The starting design is a nanobody directed at a DUF86 domain-containing protein from Chromobacterium.

Target sequence: MPTPAERCQHMLDALQSVLQYTQGANLASYLANGMLQDSCCYQFVILGEAAKDLARLAAPQISQYAPGLVQQLSHANKLRCKLVHDYHQLDQRMIWNTIRGDAPALLQDLAQLRPYL

Starting nanobody: QVQLVESGGGLVQVGGSLRLSCVVSGSVNINYAIGWYRQAPGKRREMVADIEGSGSTFYAGSVKGRFTISRDNAKKTSYLQMNNVKPEDTGVYYCRLFSWDSYWGQGTQVTVSS

Backbone model:
């Protein structure tokens, strides 16, 4: 049974993967690369599932040490829901900008929470 | 809640210039990306320009060299400088914010006249 620390590590790994996969890319090259898009979307599915579990399992620690994570975990789970249920209408421009704009901040916040789990 | 408010639209002569603004309010990561889109009557909404949190920019071919997107993070504002405007630039201009989801403003009308 995965622990809160393991769920946090699953999120850290997924975030590091999407940042690594898109290293050297730009918006144009990302939009032209279906394999890269699929790989990043798969990592966001993992991220959102782990985010849902972490929010449930570590609520006290999040409230005390990283209260800003509550909204970020909710966003990650909602994005997972879009990826699973509405993949035909998926906006890859939004995915790209979430990788480049939001992923680093979430990675930093999760790393800050990790020692308390 | 995230809100986007566009301003600066209006009437501009062919070959003229106009500067649009998009003010972002609400709880959002400062590294969000902003896109500008436009919709002419009877046409689909199309991307005009995009600026990332890093400052990296992307332009549609039809506006490259004429339009410049920028941002002022302290004011939570994006600007679209429209130079050498053409009749085909007429439409409603929308800003769009990208952060886990996408959010739209209500739009500002730009009308290019001769």
């Amino acid at each position: 049974m995965p622990t809160p620390a393991e769920r946090c590590q699953h999120m850290l790994d997924a975030l590091q993967s999407v940042l690594q996969y898109t290293q050297g890319a730009n918006l144009a090259s990302y939009l032209a690369n279906g394999m890269l898009q699929d790989s990043c979307c798969y990592q966001f599915v993992i991220l959102g599932e782990a985010a849902k579990d972490l929010a449930r399992l570590a609520a006290p620690q999040i409230s005390q040490y990283a209260p800003g994570l509550v909204q970020q975990l909710s966003h990650a789970n909602k994005l997972r829901c879009k990826l699973v249920h509405d993949y035909h209408q998926l906006d890859q421009r939004m995915i790209w900008n979430t990788i480049r704009g939001d992923a680093p901040a979430l990675l930093q916040d999760l790393a800050q929470l990790r020692p308390y789990l | 809640q995230v809100q986007l408010v566009e301003s600066g639209g209006g009437l501009v002569q062919v070959g003229g210039s106009l500067r649009l603004s998009c003010v972002v309010s609400g709880s959002v990561n400062i590294n969000y990306a902003i896109g500008w889109y436009r919709q002419a009557p009877g046409k689909r909404r199309e991307m005009v320009a995009d600026i990332e949190g890093s400052g990296s920019t992307f332009y549609a071919g039809s506006v490259k060299g004429r339009f410049t997107i920028s941002r002022d993070n302290a004011k939570k504002t994006s600007y679209l400088q429209m130079n050498n405007v053409k009749p085909e630039d007429t439409g409603v201009y929308y800003c769009r914010l990208f952060s886990w989801d996408s959010y739209w403003g209500q739009g500002t009308q730009v009308t290019v006249s001769s």

Numbering runs sequentially along each chain, without an antibody scheme. All structures and statements about binding here come from computation, not experiment.

The nanobody sits against a mostly helical surface. In CDR3, Trp100 lies among the target's Phe44, Leu47, His75, Ala76, Leu79, Thr98, Asp102 and Leu106, while Phe98 covers the target's Arg93, Met94 and Asn97. The loop's Arg96 and Asp101 form salt bridges with the target's Asp91 and Lys82, respectively. CDR1 lies along the target's Asn97, Gly101 and Asp102, and CDR2 meets its Leu27 and Trp96.

## Variant 1: position 29

Asn29→Gln, in CDR1, is predicted to leave the stability of the complex about the same. Asparagine hydrogen-bonds to the target's Asp102 and the backbone of its Gly101, whereas the longer glutamine only grazes the target's Gln72 and Asp102. Those bonds apparently contribute little, and the starting design is retained.

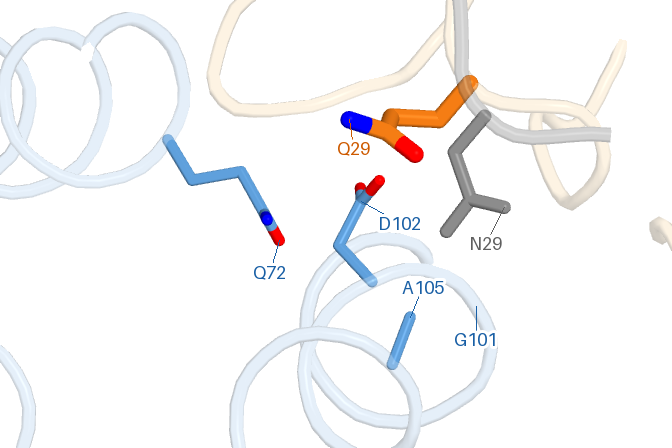
Asn29→Gln near the target's Gln72, Gly101 and Asp102, with the old side chain in gray, the new one in orange and target residues in blue. Throughout, dashed lines are the polar contacts of just the one model drawn; only those that persist from model to model count as bonds in the text.

## Variant 2: positions 100 and 101

Together, Trp100→Gln and Asp101→Gly in CDR3 are predicted to destabilize the complex severely. The variant cannot be placed reliably on the target. It gives up both the large ring that fills a mostly hydrophobic pocket and the carboxylate that pairs with the target's Lys82. Either loss could matter, and neither replacement is kept.

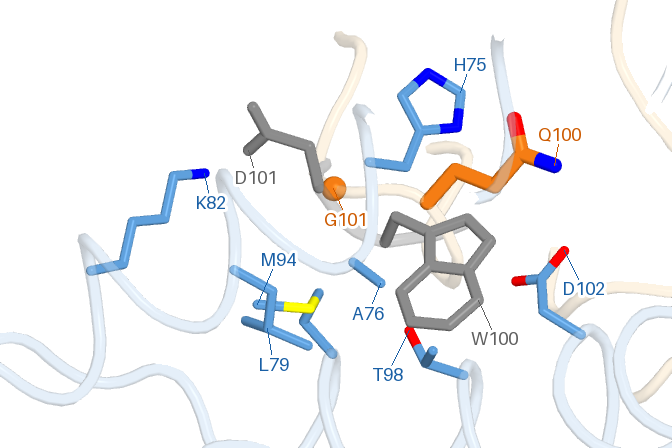
Trp100→Gln and Asp101→Gly laid onto the earlier design's pose, near the target's His75, Leu79, Lys82 and Thr98.

## Variant 3: positions 50 and 52

The CDR2 replacements Asp50→Tyr and Glu52→Tyr are predicted to destabilize the complex greatly. Asp50 rests against the target's Leu27, and Glu52 hydrogen-bonds to the target's Trp96. In the variant that bond is gone, Tyr52 takes up contact with Leu27, and Tyr50 only brushes the target's Arg93. The paired rings may be too bulky here, and both are discarded.

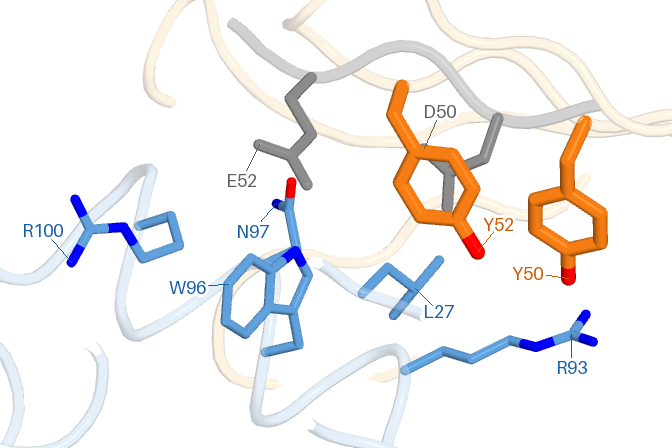
Asp50→Tyr and Glu52→Tyr with the target's Leu27, Arg93 and Trp96.

## Variant 4: positions 33 and 102

Combining Ala33→Ile in CDR1 with Ser102→Ala in CDR3 is also predicted to cause a large destabilization. Isoleucine contacts the target's Asn97 as alanine does, and position 102 stays at the fringe of the target's Met94. However, the binder's Glu52 loses its hydrogen bond to the target's Trp96. The branched isoleucine may shift the fit, but its effect is not isolated, and the pair is dropped.

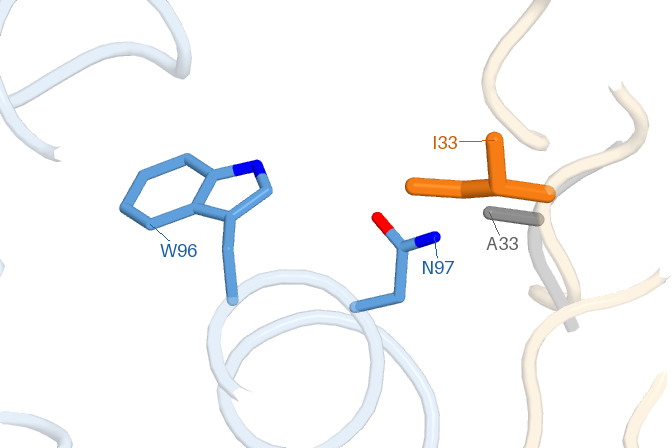
Ala33→Ile beside the target's Trp96 and Asn97.

## Variant 5: positions 99 and 103

With Ser99→Gln and Tyr103→Phe in CDR3, the predicted stability hardly changes. Position 99 loses its hydrogen bond to the target's Asp102, and position 103 its faint contact with the target's His75. The backbone bond from the binder's Trp100 to the target's Thr98 also disappears. These polar contacts seem dispensable, but the variant offers no gain and is set aside.

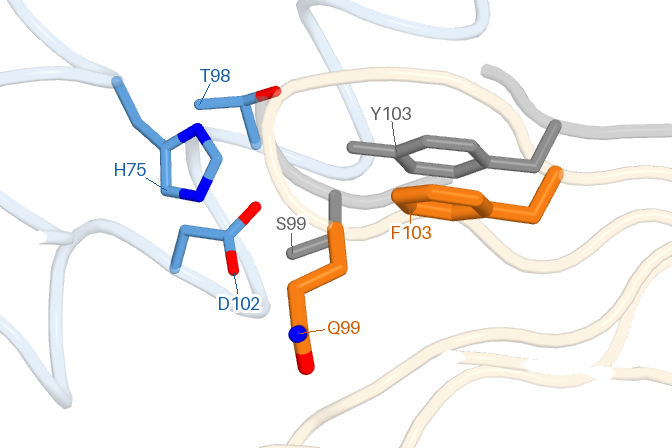
Ser99→Gln and Tyr103→Phe near the target's His75, Thr98 and Asp102.

## Variant 6: position 98

Phe98→Asp, in CDR3, is predicted to stabilize the complex. Phenylalanine lies against the target's Arg93, Met94 and Asn97. Aspartate gives up the Arg93 contact, keeps the others and adds a hydrogen bond to Asn97. A short polar side chain probably suits the amide of Asn97 better than a ring that cannot make such a bond. This becomes the best design so far.

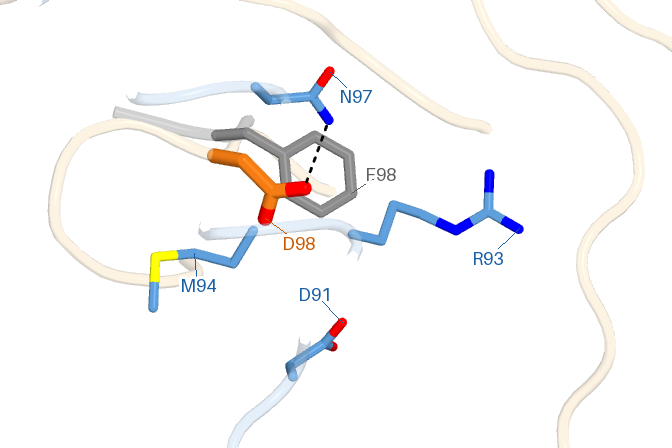
Phe98→Asp with the target's Asp91, Arg93, Met94 and Asn97.

## Variant 7: position 27

Ser27→Arg, in CDR1, has no appreciable predicted effect on the complex. Both side chains only skim the target's Gln71, so the added length and positive charge find no steady partner. Serine stays.

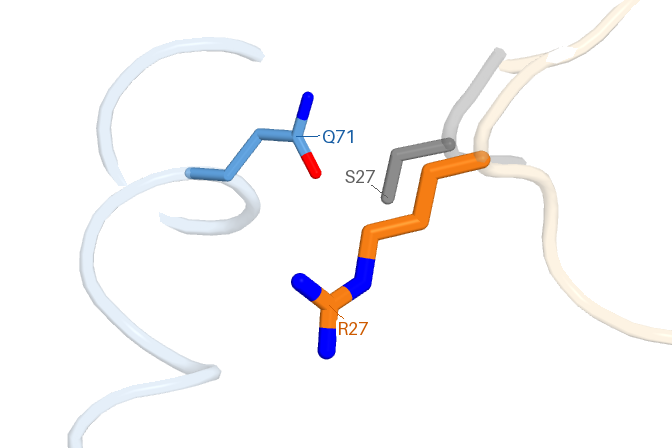
Ser27→Arg near the target's Gln71.

## Variant 8: positions 29 and 56

Asn29→Ser in CDR1 and Ser56→Ala in CDR2 are jointly predicted to stabilize the complex. In the best design so far, Asn29 has only glancing contact with the target's Gly101, Asp102 and Ala105, and serine just reaches Asp102. Position 56 has no persistent target contact before or after. The binder's Asp50 regains contact with the target's Leu27, hinting at a small shift in fit, but the local contacts do not explain the gain. Both replacements are carried forward.

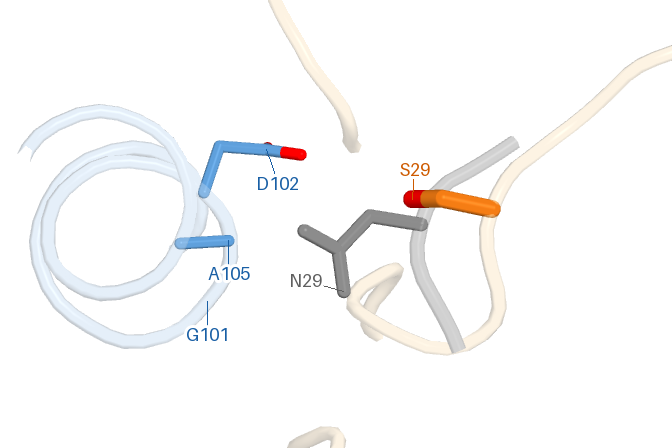
Asn29→Ser near the target's Gly101, Asp102 and Ala105.

## Variant 9: position 98

Asp98→Glu, in CDR3, is predicted to destabilize the complex sharply. The longer side chain forms a salt bridge with the target's Arg93 but also brings its negative charge near the target's Asp91. It still touches the target's Met94, yet now bonds to Asn97 through its backbone. Elsewhere, the binder's Asn31 and Asp50 lose contact with the target's Gly101 and Leu27, respectively. The extra methylene seems to overshoot the position that aspartate fits, and aspartate is retained.

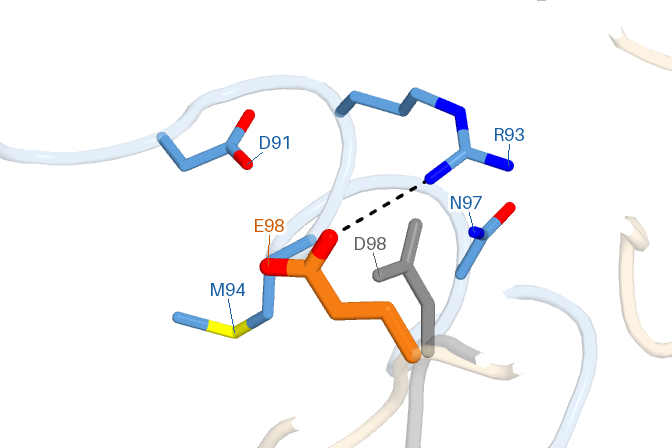
Asp98→Glu among the target's Asp91, Arg93, Met94 and Asn97.

## Variant 10: position 34

Predicted stability is essentially unchanged by Ile34→Phe in CDR1. Neither hydrophobic side chain makes lasting contact with the target, so the larger ring adds nothing to the interface and is not adopted.

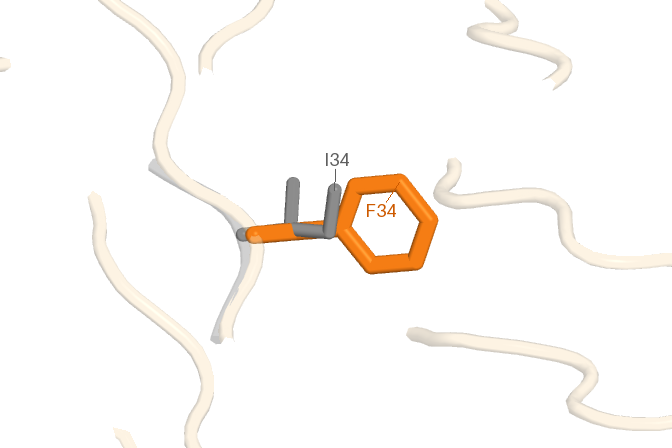
Ile34→Phe, with no target residue close enough to be drawn.

## Variant 11: position 50

Asp50→Glu, in CDR2, is predicted to destabilize the complex. In the best design so far, aspartate both touches the target's Leu27 and hydrogen-bonds to its Asn97. Glutamate keeps the bond but trades the Leu27 contact for a salt bridge with the target's Arg93. Close packing by the shorter side chain appears to be worth more than that ion pair, and the replacement is dropped.

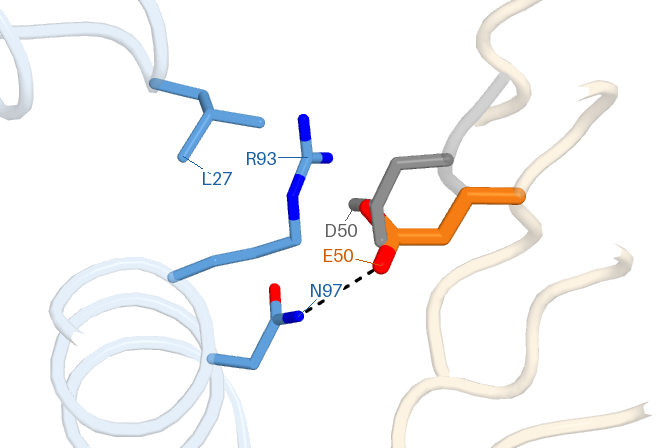
Asp50→Glu with the target's Leu27, Arg93 and Asn97.

## Variant 12: position 50

At the same CDR2 position, Asp50→Asn is predicted to stabilize the complex. Asparagine preserves the contact with the target's Leu27 and the hydrogen bond to its Asn97. The binder's framework Met47 now also meets Leu27, and its Glu52 settles against the target's Trp96. A neutral amide of the same length is probably easier to bury beside a leucine than a carboxylate is. The variant becomes the best design so far.

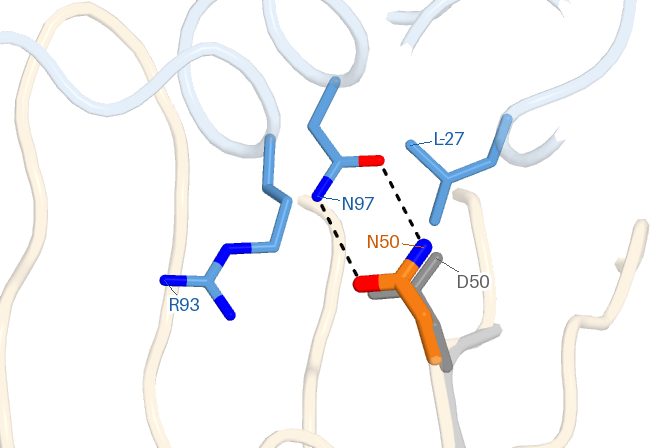
Asp50→Asn with the target's Leu27, Arg93 and Asn97.

## Variant 13: positions 31 and 100

Asn31→Lys in CDR1 with Trp100→Ala in CDR3 is predicted to destabilize the complex severely. No dependable binding pose emerges. Asn31 ordinarily rests on the target's Gly101 and Asp102, and Trp100 occupies a pocket that alanine's methyl group could not fill. Losing tryptophan is the likely cause, as in variant 2, although it is accompanied by another replacement both times. Neither change is kept.

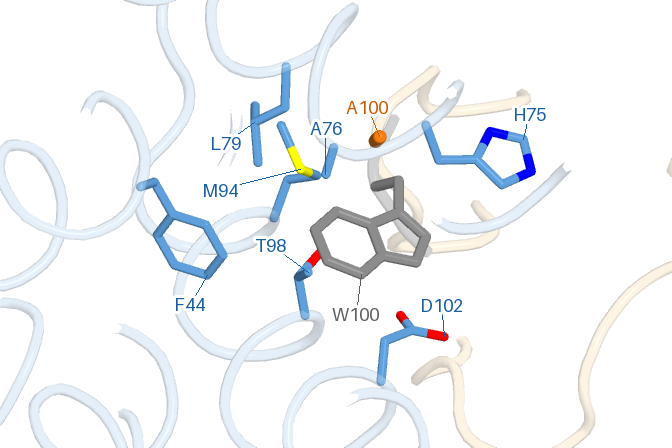
Trp100→Ala laid onto the earlier design's pose, near the target's Phe44, His75, Ala76 and Leu79.

## Variant 14: position 98

A large destabilization is predicted for Asp98→Gln in CDR3. Glutamine still touches the target's Asn97 but loses the hydrogen bond to it and the contact with the target's Met94. The binder's framework Tyr37 and Met47 also part from the target's Arg93 and Leu27, respectively. Since neutral glutamine and charged glutamate both fare poorly, excess length is a plausible shared cause. Aspartate remains.

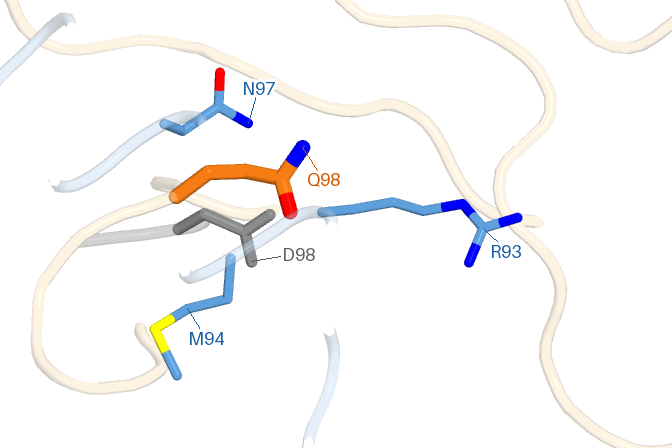
Asp98→Gln beside the target's Arg93, Met94 and Asn97.

## Variant 15: positions 50 and 98

Asn50→Asp in CDR2 and Asp98→Phe in CDR3 restore the starting residues and are predicted to destabilize the complex greatly. Asp50 leaves the target's Leu27 and Asn97 for a salt bridge with its Arg93. Phe98 covers Arg93, Met94 and Asn97 again, bonding to Asn97 only through its backbone. The binder's Trp100 gains a backbone bond to the target's Asp102, but its Tyr37, Met47 and Phe58 lose contact with the target's Arg93, Leu27 and Ala28, respectively. The result agrees with variants 6 and 12, and the reversions are discarded.

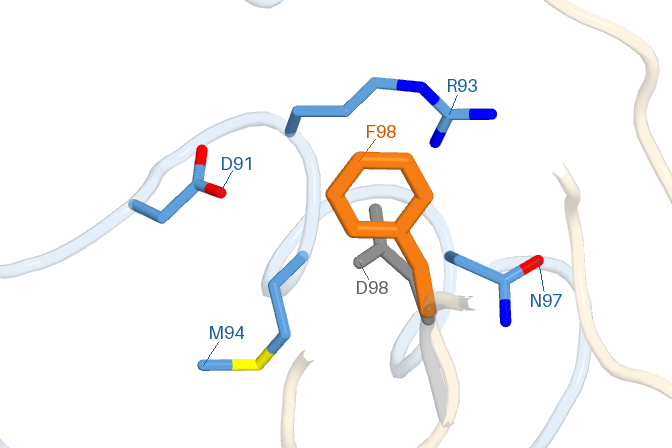
Asp98→Phe with the target's Asp91, Arg93, Met94 and Asn97.

## Variant 16: position 29

Ser29→Thr, in CDR1, is predicted to be roughly neutral for the complex. Both small hydroxyl side chains make only marginal contact with the target's Asp102, and the added methyl group finds no new partner. Serine is kept.

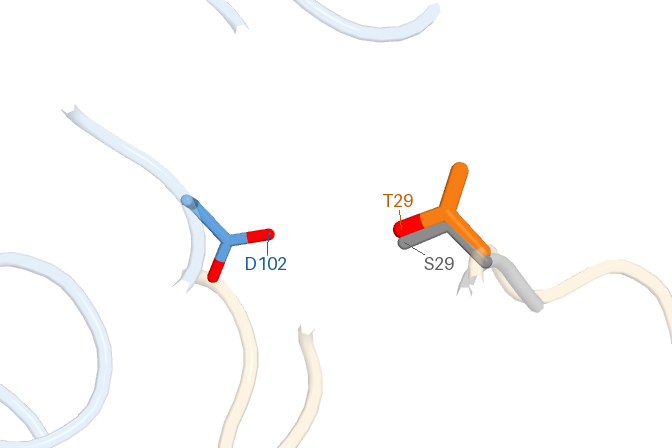
Ser29→Thr near the target's Asp102.

## Variant 17: position 102

The complex is predicted to be about as stable with Ser102→Tyr in CDR3 as without it. Serine scarcely reaches the target's Met94, whereas tyrosine lies against both Met94 and the target's Asp91. The contacts do not show why this added surface brings no benefit, and the replacement is not carried forward.

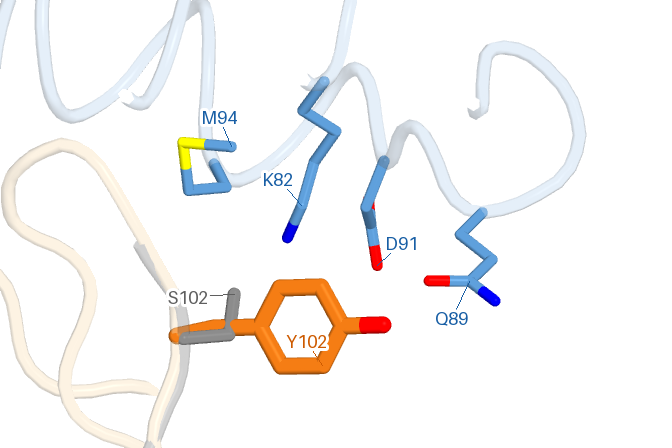
Ser102→Tyr near the target's Lys82, Gln89, Asp91 and Met94.

## The final design

The best design overall is variant 12, which carries Asn29→Ser, Asp50→Asn, Ser56→Ala and Phe98→Asp. It is predicted to form a much more stable complex than the starting design, and its interface is modelled with confidence.

Final nanobody: QVQLVESGGGLVQVGGSLRLSCVVSGSVSINYAIGWYRQAPGKRREMVANIEGSGATFYAGSVKGRFTISRDNAKKTSYLQMNNVKPEDTGVYYCRLDSWDSYWGQGTQVTVSS

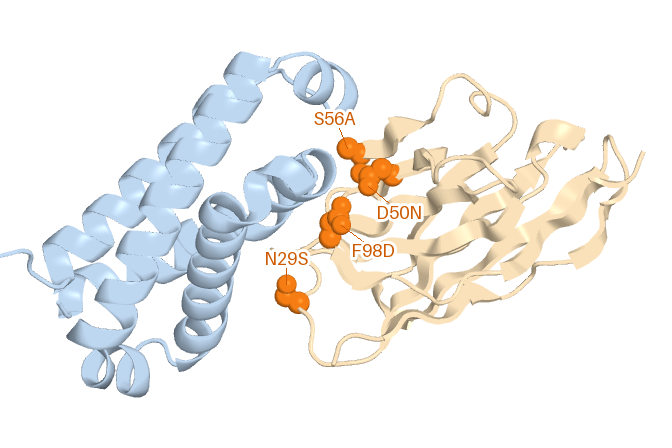
The whole final complex, with the target in pale blue, the binder in pale orange and side chains that differ from the start as orange spheres.

## What the target favors

The predictions favor a large aromatic anchor, tryptophan at binder position 100, in the pocket lined by the target's Phe44, Leu47, Leu79 and Leu106. They also favor short polar side chains around the target's Asn97: aspartate at binder position 98, and neutral asparagine at position 50, where it adjoins the target's Leu27.

Around this core, the binder's Tyr37, Met47 and Phe58 cover the target's Arg93, Leu27 and Ala28, and its Glu52 bonds to the target's Trp96. The binder's Arg96 and Asp101 pair with the target's Asp91 and Lys82. None of these supporting residues is tested alone. Binder positions 27, 29, 34, 99, 102 and 103 appear more tolerant.

The predictions argue against replacing the tryptophan, lengthening positions 50 or 98 and, less certainly, adding bulk at 33 or 52. Salt bridges to the target's Arg93 arise only in variants predicted to be less stable, so close fit around its Asn97 and Leu27 appears to matter more than pairing with that charge.